A nanobody against a B3 domain-containing protein

A tryptophan lay on a strand of the target, in a site it shared with aspartates, threonines and a short loop. The target was a B3 domain-containing protein of the At2g33720 family from Phaseoleae, possibly one domain of it, and the binder was a 112-residue nanobody. None of these binders was made or assayed, so every structure and outcome is a computed prediction.

Target sequence: MTTMNPQNVQENLETTEQEDDSDPETLESQAGPWKIKKKLQIFDLNKRLLVLKRQAERFVLPVLEASDDEIEKGYEVDIWDVDTKTTHSLIFQKRSKSYVFTGNWNEDFCKRRDLKLYDTVGLYWDPSNKCFDFSVLEVRKDRV

Starting nanobody: EVQLVESGGGLVQAGGSLRLSCVASGIDISNSLMAWYRQPPGNERDWVATIGSANTYYADSVKGRFTVSRDNAKNTLYLQMNSLEPEDTATYYCWDRNSDIWGQGTLVTVSS

Folding the sequences together gives this model.
């Protein structure tokens, strides 16, 4: 089921936000299958997780059986939280210069996992299980 | 006491249909990622179909003939198998990813 869940203020800010997690995985301690590693910024802590165009084109779009129109309207995808061993869903949607994971992002991830600014999360497509796997890869140490 | 129990297997003529059921107890399978696998005689277990909270996926060999579905009120996973072929003969297993529990299997035999 595709749902429309845009927040105009948050969407406008995503095109001007500085992202420092645009490069391929380079940290040896965080090596593994995590093709999308994101250090959370302030605007990721509410309605959506920003995915840079390069990341989406390399690691998300090729594995989805979805048309461009479906991605523009919002395409629902399954997410496996490997830390809690639970299944969730998010909506993957195209924005003007990027893509987002939205929908249940606030409730099922930000609130449920108590995500904080500068925590690092990871996502990758698990072809064996036909879903994106999610994990909190790093928590800022001055957070308790 | 967590378990998955498959049923609905049996002998069927080629071209026929069967509906398999997988009843979960001790766990709630609502919105869980679940899958059907099958093991042909003398062969390894092959993936058949997957159902998540959002999408379903099928192996190429069963696309258009098999349908996976779930009834959350009955805590039950289904596999509707149509246009059965002799190569569909196998023991069919359900699997729940959240719990990593497998059922015991139900045998489907398709005669020519």
């Amino acid at each position: 089921m595709t749902t429309m869940n845009p927040q105009n203020v948050q969407e406008n800010l995503e095109t001007t936000e500085q992202e420092d997690d645009s490069d391929p995985e380079t940290l040896e301690s965080q090596a593994g299958p995590w093709k999308i590693k994101k250090k959370l910024q302030i605007f990721d802590l509410n309605k959506r997780l920003l995915v840079l165009k390069r990341q989406a084109e390399r690691f998300v779009l090729p594995v989805l059986e979805a048309s461009d129109d479906e991605i523009e309207k919002g395409y629902e995808v399954d997410i496996w939280d490997v830390d809690t061993k639970t299944t969730h869903s998010l909506i993957f949607q195209k924005r003007s210069k990027s893509y987002v994971f939205t929908g249940n992002w606030n409730e099922d991830f930000c609130k449920r996992r108590d995500l904080k600014l500068y925590d690092t999360v990871g996502l990758y497509w698990d072809p064996s299980n036909k879903c994106f796997d999610f994990s909190v890869l790093e928590v800022r140490k001055d957070r308790v | 006491e967590v378990q998955l129990v498959e049923s609905g297997g049996g002998l069927v003529q080629a071209g026929g249909s069967l509906r398999l059921s997988c009843v979960a107890s001790g766990i709630d399978i609502s919105n869980s990622l679940m899958a059907w696998y099958r093991q042909p005689p003398g062969n390894e277990r092959d993936w058949v179909a997957t159902i998540g909270s959002a999408n379903t996926y099928y192996a190429d060999s069963v696309k258009g003939r098999f349908t996976v579905s779930r009834d959350n009120a009955k805590n039950t996973l289904y596999l509707q198998m149509n246009s059965l072929e002799p190569e569909d003969t196998a023991t069919y297993y359900c699997w729940d990813r959240n719990s990593d529990i497998w059922g015991q299997g139900t045998l489907v035999t398709v005669s020519s």

Residues were numbered sequentially along each chain, not by an antibody scheme. Each nanobody mutant was built on and compared with the reference, meaning the best design up to that point.

Changing Arg97 to Phe in CDR3 was predicted to be strongly deleterious. The arginine had rested against the target's Trp80 and Asn129 and formed salt bridges with its Asp126 and Asp133. With phenylalanine, the binder could not be placed reliably. An aromatic ring can pack but cannot pair with carboxylates, so the lost charge was a likely cause.

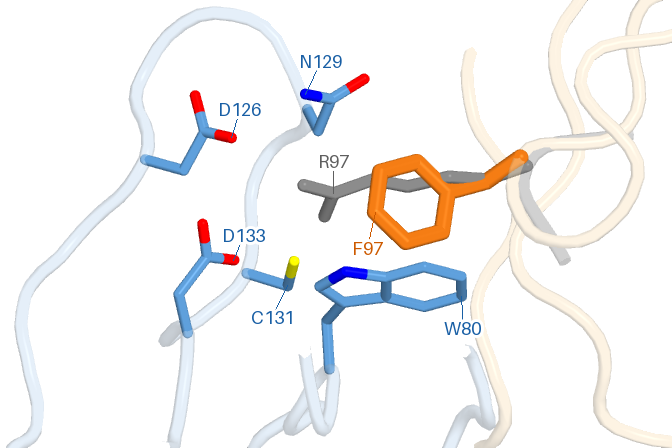
Arg97 (gray) to Phe (orange), overlaid on the reference pose, with target Trp80, Asp126, Asn129 and Asp133 in blue. Here and below, any dashes link polar atoms that lie close in one sampled model; a bond that most other predictions lack is treated as absent in the text.

Ala54 to Pro, in CDR2, was also predicted to be strongly deleterious. The alanine had fitted against target Glu76 and Val77 while its backbone hydrogen-bonded to target Asp78. The mutant gave no dependable complex. Proline lacks an amide hydrogen and restricts the main chain, and either property could have upset that backbone pairing.

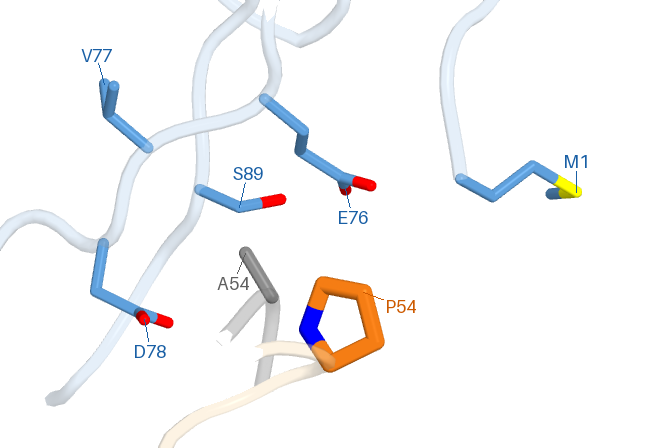
Ala54 to Pro, overlaid on the reference pose, with target Glu76, Val77 and Asp78.

A CDR1 mutant combining Asn31 to Asp with Ser32 to Asn was predicted to be deleterious. Both positions only grazed target Thr87 before and after, and the binder's Tyr57 gained a hydrogen bond to the backbone of target Lys130. These contacts did not explain the decline, and neither change could be blamed alone.

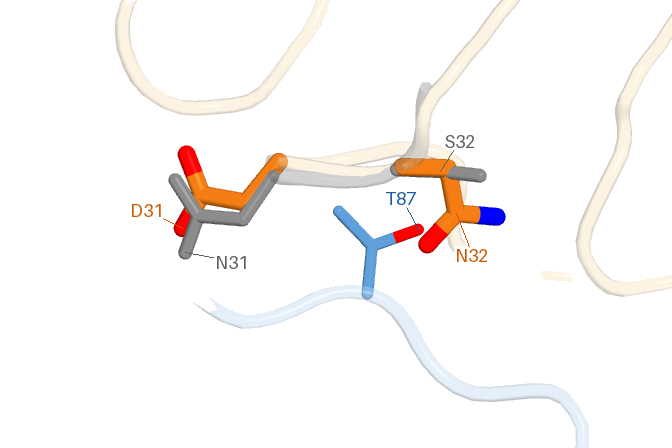
Asn31 to Asp and Ser32 to Asn, with target Thr87.

For Ser32 to Gly, the predicted effect was strongly deleterious. Glycine, like serine, made only marginal contact with target Thr87, so the interface offered no explanation. Added flexibility in CDR1 was one possibility.

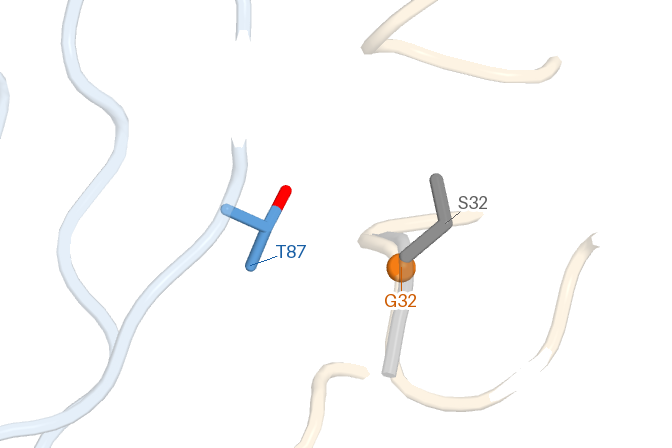
Ser32 to Gly, with target Thr87.

Ser53 to Lys, in CDR2, was predicted to be beneficial, and this mutant became the reference. The serine's side-chain hydrogen bond to target Asp78 disappeared, but the backbone bond to that residue held. The lysine lay along target His88 and Ser89 and reached a salt bridge with target Asp108. Extra packing, the charge pair or both presumably outweighed the lost bond.

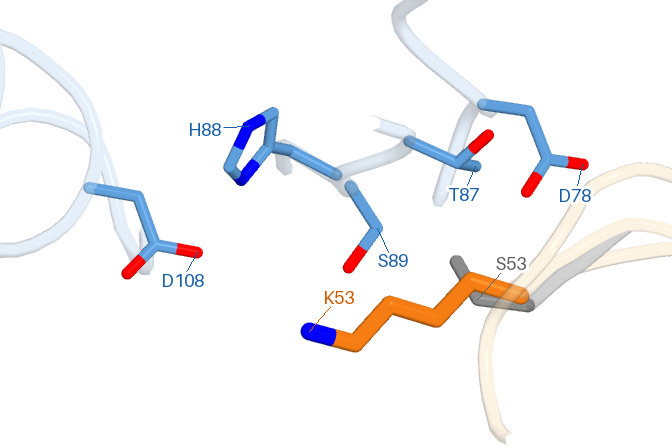
Ser53 to Lys, with target Asp78, His88, Ser89 and Asp108.

Together, Asn31 to His in CDR1 and Tyr57 to Ile in CDR2 were predicted to be deleterious. Position 31 still just brushed target Thr87, and isoleucine met target Lys130 as tyrosine had. The binder's Lys53 shifted its packing from target Ser89 to Thr87. A flat ring may have suited the long Lys130 side chain better than a branched group, but the changes were not separated.

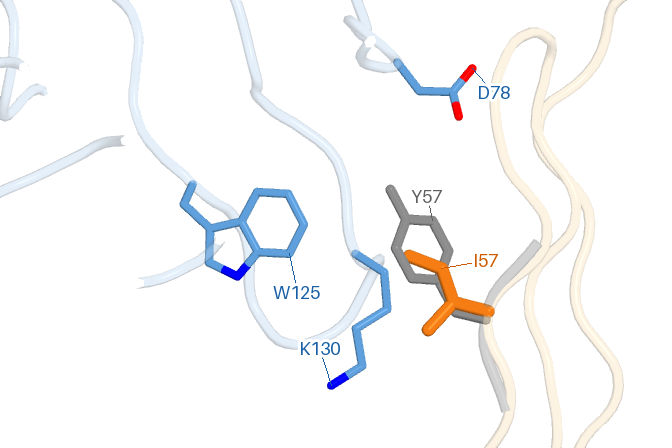
Tyr57 to Ile, with target Asp78, Trp125 and Lys130.

The prediction for Ser32 to Met in CDR1 was deleterious. The longer, hydrophobic side chain found nothing beyond the faint contact with target Thr87 that serine already had. The contacts left the cause open, though serine may have helped to shape the loop.

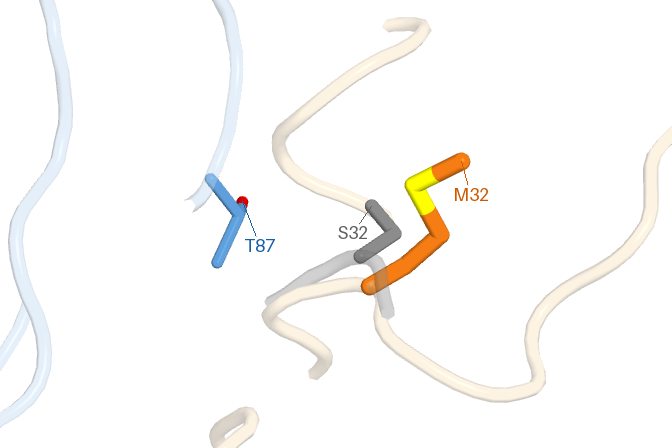
Ser32 to Met, with target Thr87.

In CDR3, Asn98 to Asp was predicted to be about neutral, and it was not kept. The asparagine had packed against target Trp80 and Thr86 and hydrogen-bonded to target Thr87. Aspartate retained the threonine contacts, added packing against Thr87 and a bond to its backbone, and exchanged packing on Trp80 for a hydrogen bond. The cost of partly burying a charge may have cancelled these gains.

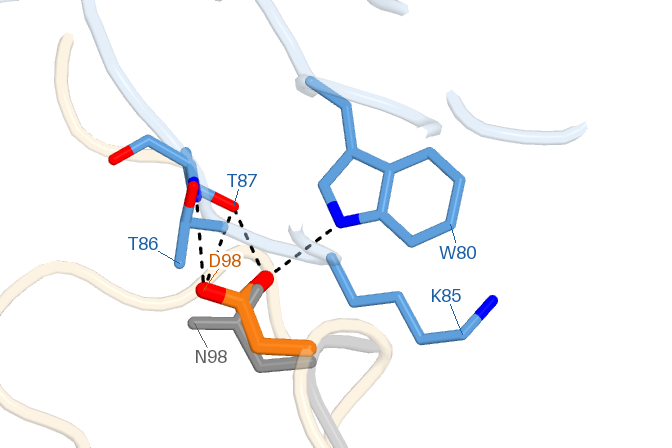
Asn98 to Asp, with target Trp80, Lys85, Thr86 and Thr87.

Asn55 to Tyr, in CDR2, was predicted to be strongly deleterious. The asparagine had hydrogen-bonded to the backbone of target Glu76, and its own backbone had bonded to target Asp78. No trustworthy binding arrangement emerged with tyrosine. Its rigid, bulky ring may have been unable to fit so near the target strand or to replace the amide's bond.

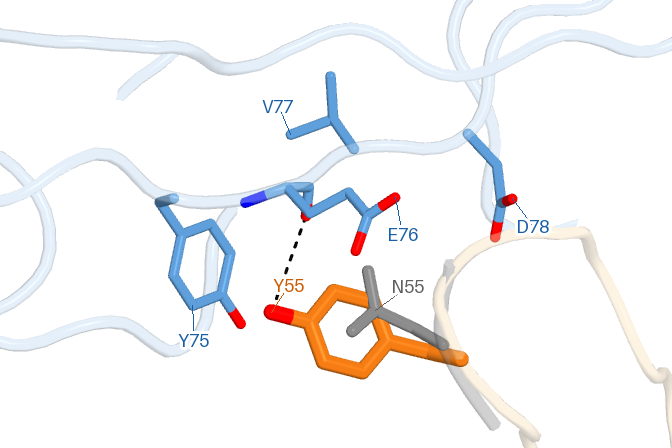
Asn55 to Tyr, with target Tyr75, Glu76, Val77 and Asp78.

A strongly deleterious effect was predicted for Arg97 to Gly in CDR3. Glycine left no side chain to pack against target Trp80 and Asn129 or to pair with target Asp126 and Asp133, and the binder's position became uncertain. A looser loop could have added to the loss.

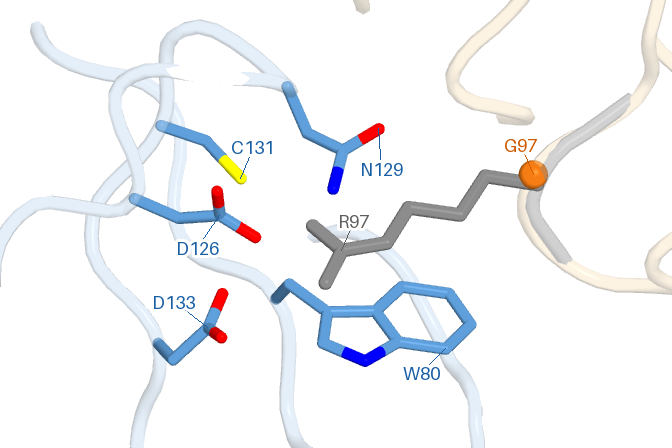
Arg97 to Gly, overlaid on the reference pose, with target Trp80, Asp126, Asn129 and Asp133.

Gly52 to Ser, in CDR2, was likewise predicted to be strongly deleterious. The glycine had scarcely met target Asp78, yet the mutant had no convincing docked structure. So slight a contact did not account for this. The loop may have needed a backbone shape or a tight spacing that glycine alone allowed.

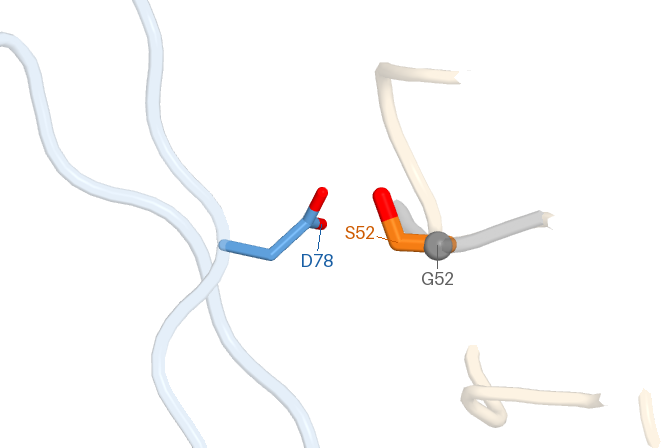
Gly52 to Ser, overlaid on the reference pose, with target Asp78.

With Arg97 to Ser, the prediction was again strongly deleterious. The complex could not be modelled with confidence, and a short, neutral side chain was unlikely to replace arginine's packing on target Trp80 or its salt bridges to target Asp126 and Asp133. Aromatic, minimal and small polar replacements had all fared badly, suggesting a need for positive charge at the end of a long side chain.

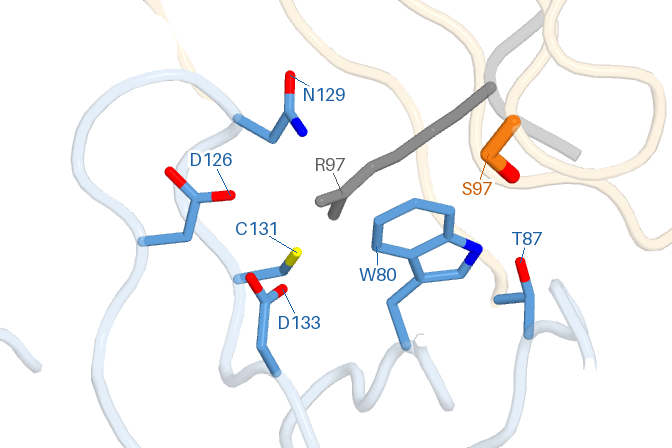
Arg97 to Ser, with target Trp80, Asp126, Asn129 and Asp133.

Changing Ala54 to Phe in CDR2 was predicted to be deleterious. The backbone bond to target Asp78 and the packing on target Glu76 survived, while the residue left target Val77 for Asp78 and Ser89. Elsewhere, binder Leu33 gained contact with target Trp80, and binder Asn55 bonded to the Asp78 backbone. However, binder Lys53 lost its packing on target His88 and Ser89, so the ring may have crowded out its neighbour.

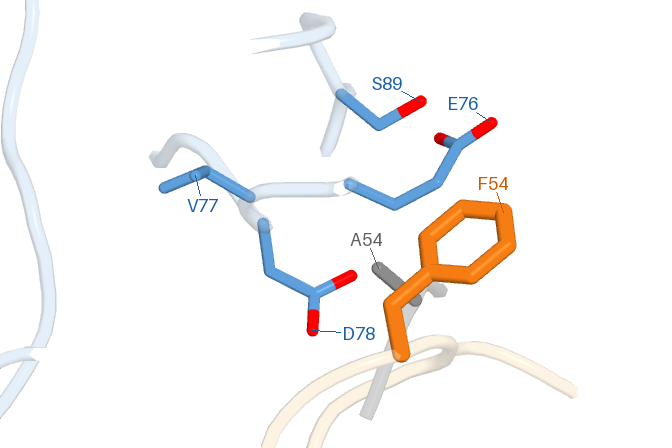
Ala54 to Phe, with target Glu76, Val77, Asp78 and Ser89.

The pairing of Asn31 to Ser in CDR1 with Asn55 to Arg in CDR2 was predicted to be beneficial, and both changes joined Lys53 in the reference. Position 31 stayed in glancing contact with target Thr87. Arginine preserved the bonds to target Glu76 and Asp78 and added packing and a hydrogen bond with target Tyr75. Binder Ala54 gained packing on Asp78, and binder Lys53 moved from target Ser89 to Thr87. Unlike tyrosine, a flexible arginine could apparently extend the contact without disturbing the backbone pairing. It was the likelier contributor, although no mutant isolated it.

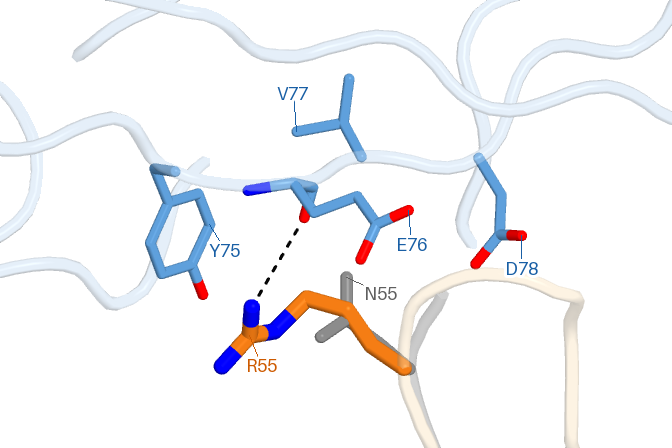
Asn55 to Arg, with target Tyr75, Glu76, Val77 and Asp78.

Lys53 to Leu, in CDR2, was predicted to be beneficial and was carried forward. In this reference the lysine no longer showed its salt bridge to target Asp108. Leucine kept the same backbone bond to target Asp78 and the same packing on target Thr87 and His88, while binder Asn98 went from packing against target Trp80 to hydrogen-bonding with it. Leucine probably supplied the nonpolar contact without the cost of holding an unpaired charge at the interface.

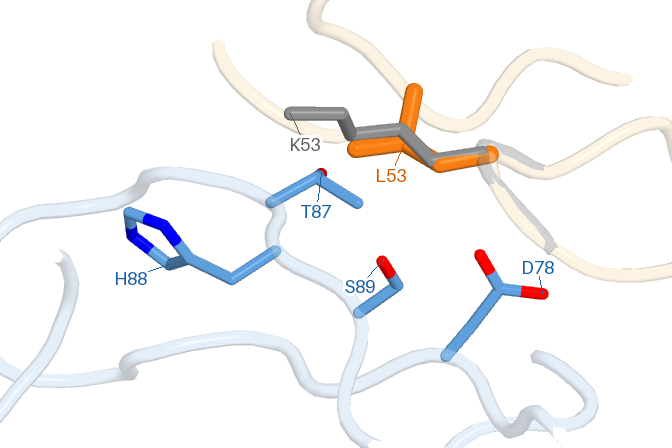
Lys53 to Leu, with target Asp78, Thr87, His88 and Ser89.

This last mutant was the best design overall. It differed from the start by Asn31 to Ser, Ser53 to Leu and Asn55 to Arg, a combination predicted to be strongly beneficial, and its interface was modelled with confidence.

Final nanobody: EVQLVESGGGLVQAGGSLRLSCVASGIDISSSLMAWYRQPPGNERDWVATIGLARTYYADSVKGRFTVSRDNAKNTLYLQMNSLEPEDTATYYCWDRNSDIWGQGTLVTVSS

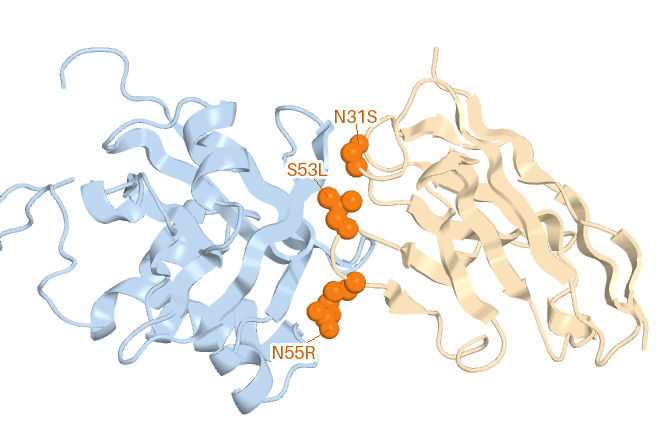
The whole final complex, with the target pale blue, the binder pale orange and the side chains that differ from the start as orange spheres.

The predictions favored a binder whose CDR2 backbone, at positions 53 to 55, hydrogen-bonded to target Asp78. Along that stretch they preferred glycine at 52, a nonpolar leucine at 53 against target Thr87 and His88, a small alanine at 54, and a long, flexible hydrogen-bond donor at 55 reaching target Tyr75, though arginine there was seen only alongside binder Ser31. In CDR3 they favored Arg97, lying against target Trp80 and paired in the final model with target Asp126, while position 98 accepted either asparagine or aspartate beside target Thr87.

The binder's Leu33 met target Thr87 and Cys131, its Trp47 and Tyr57 met target Lys130, and its Trp95 met target Asn129, but none of these was varied alone. The predictions argued against stripping position 97 of its charge and reach, adding a side chain at 52, placing proline at 54 or an aromatic ring at 54 or 55, and replacing binder Ser32, despite how little of the target it touched.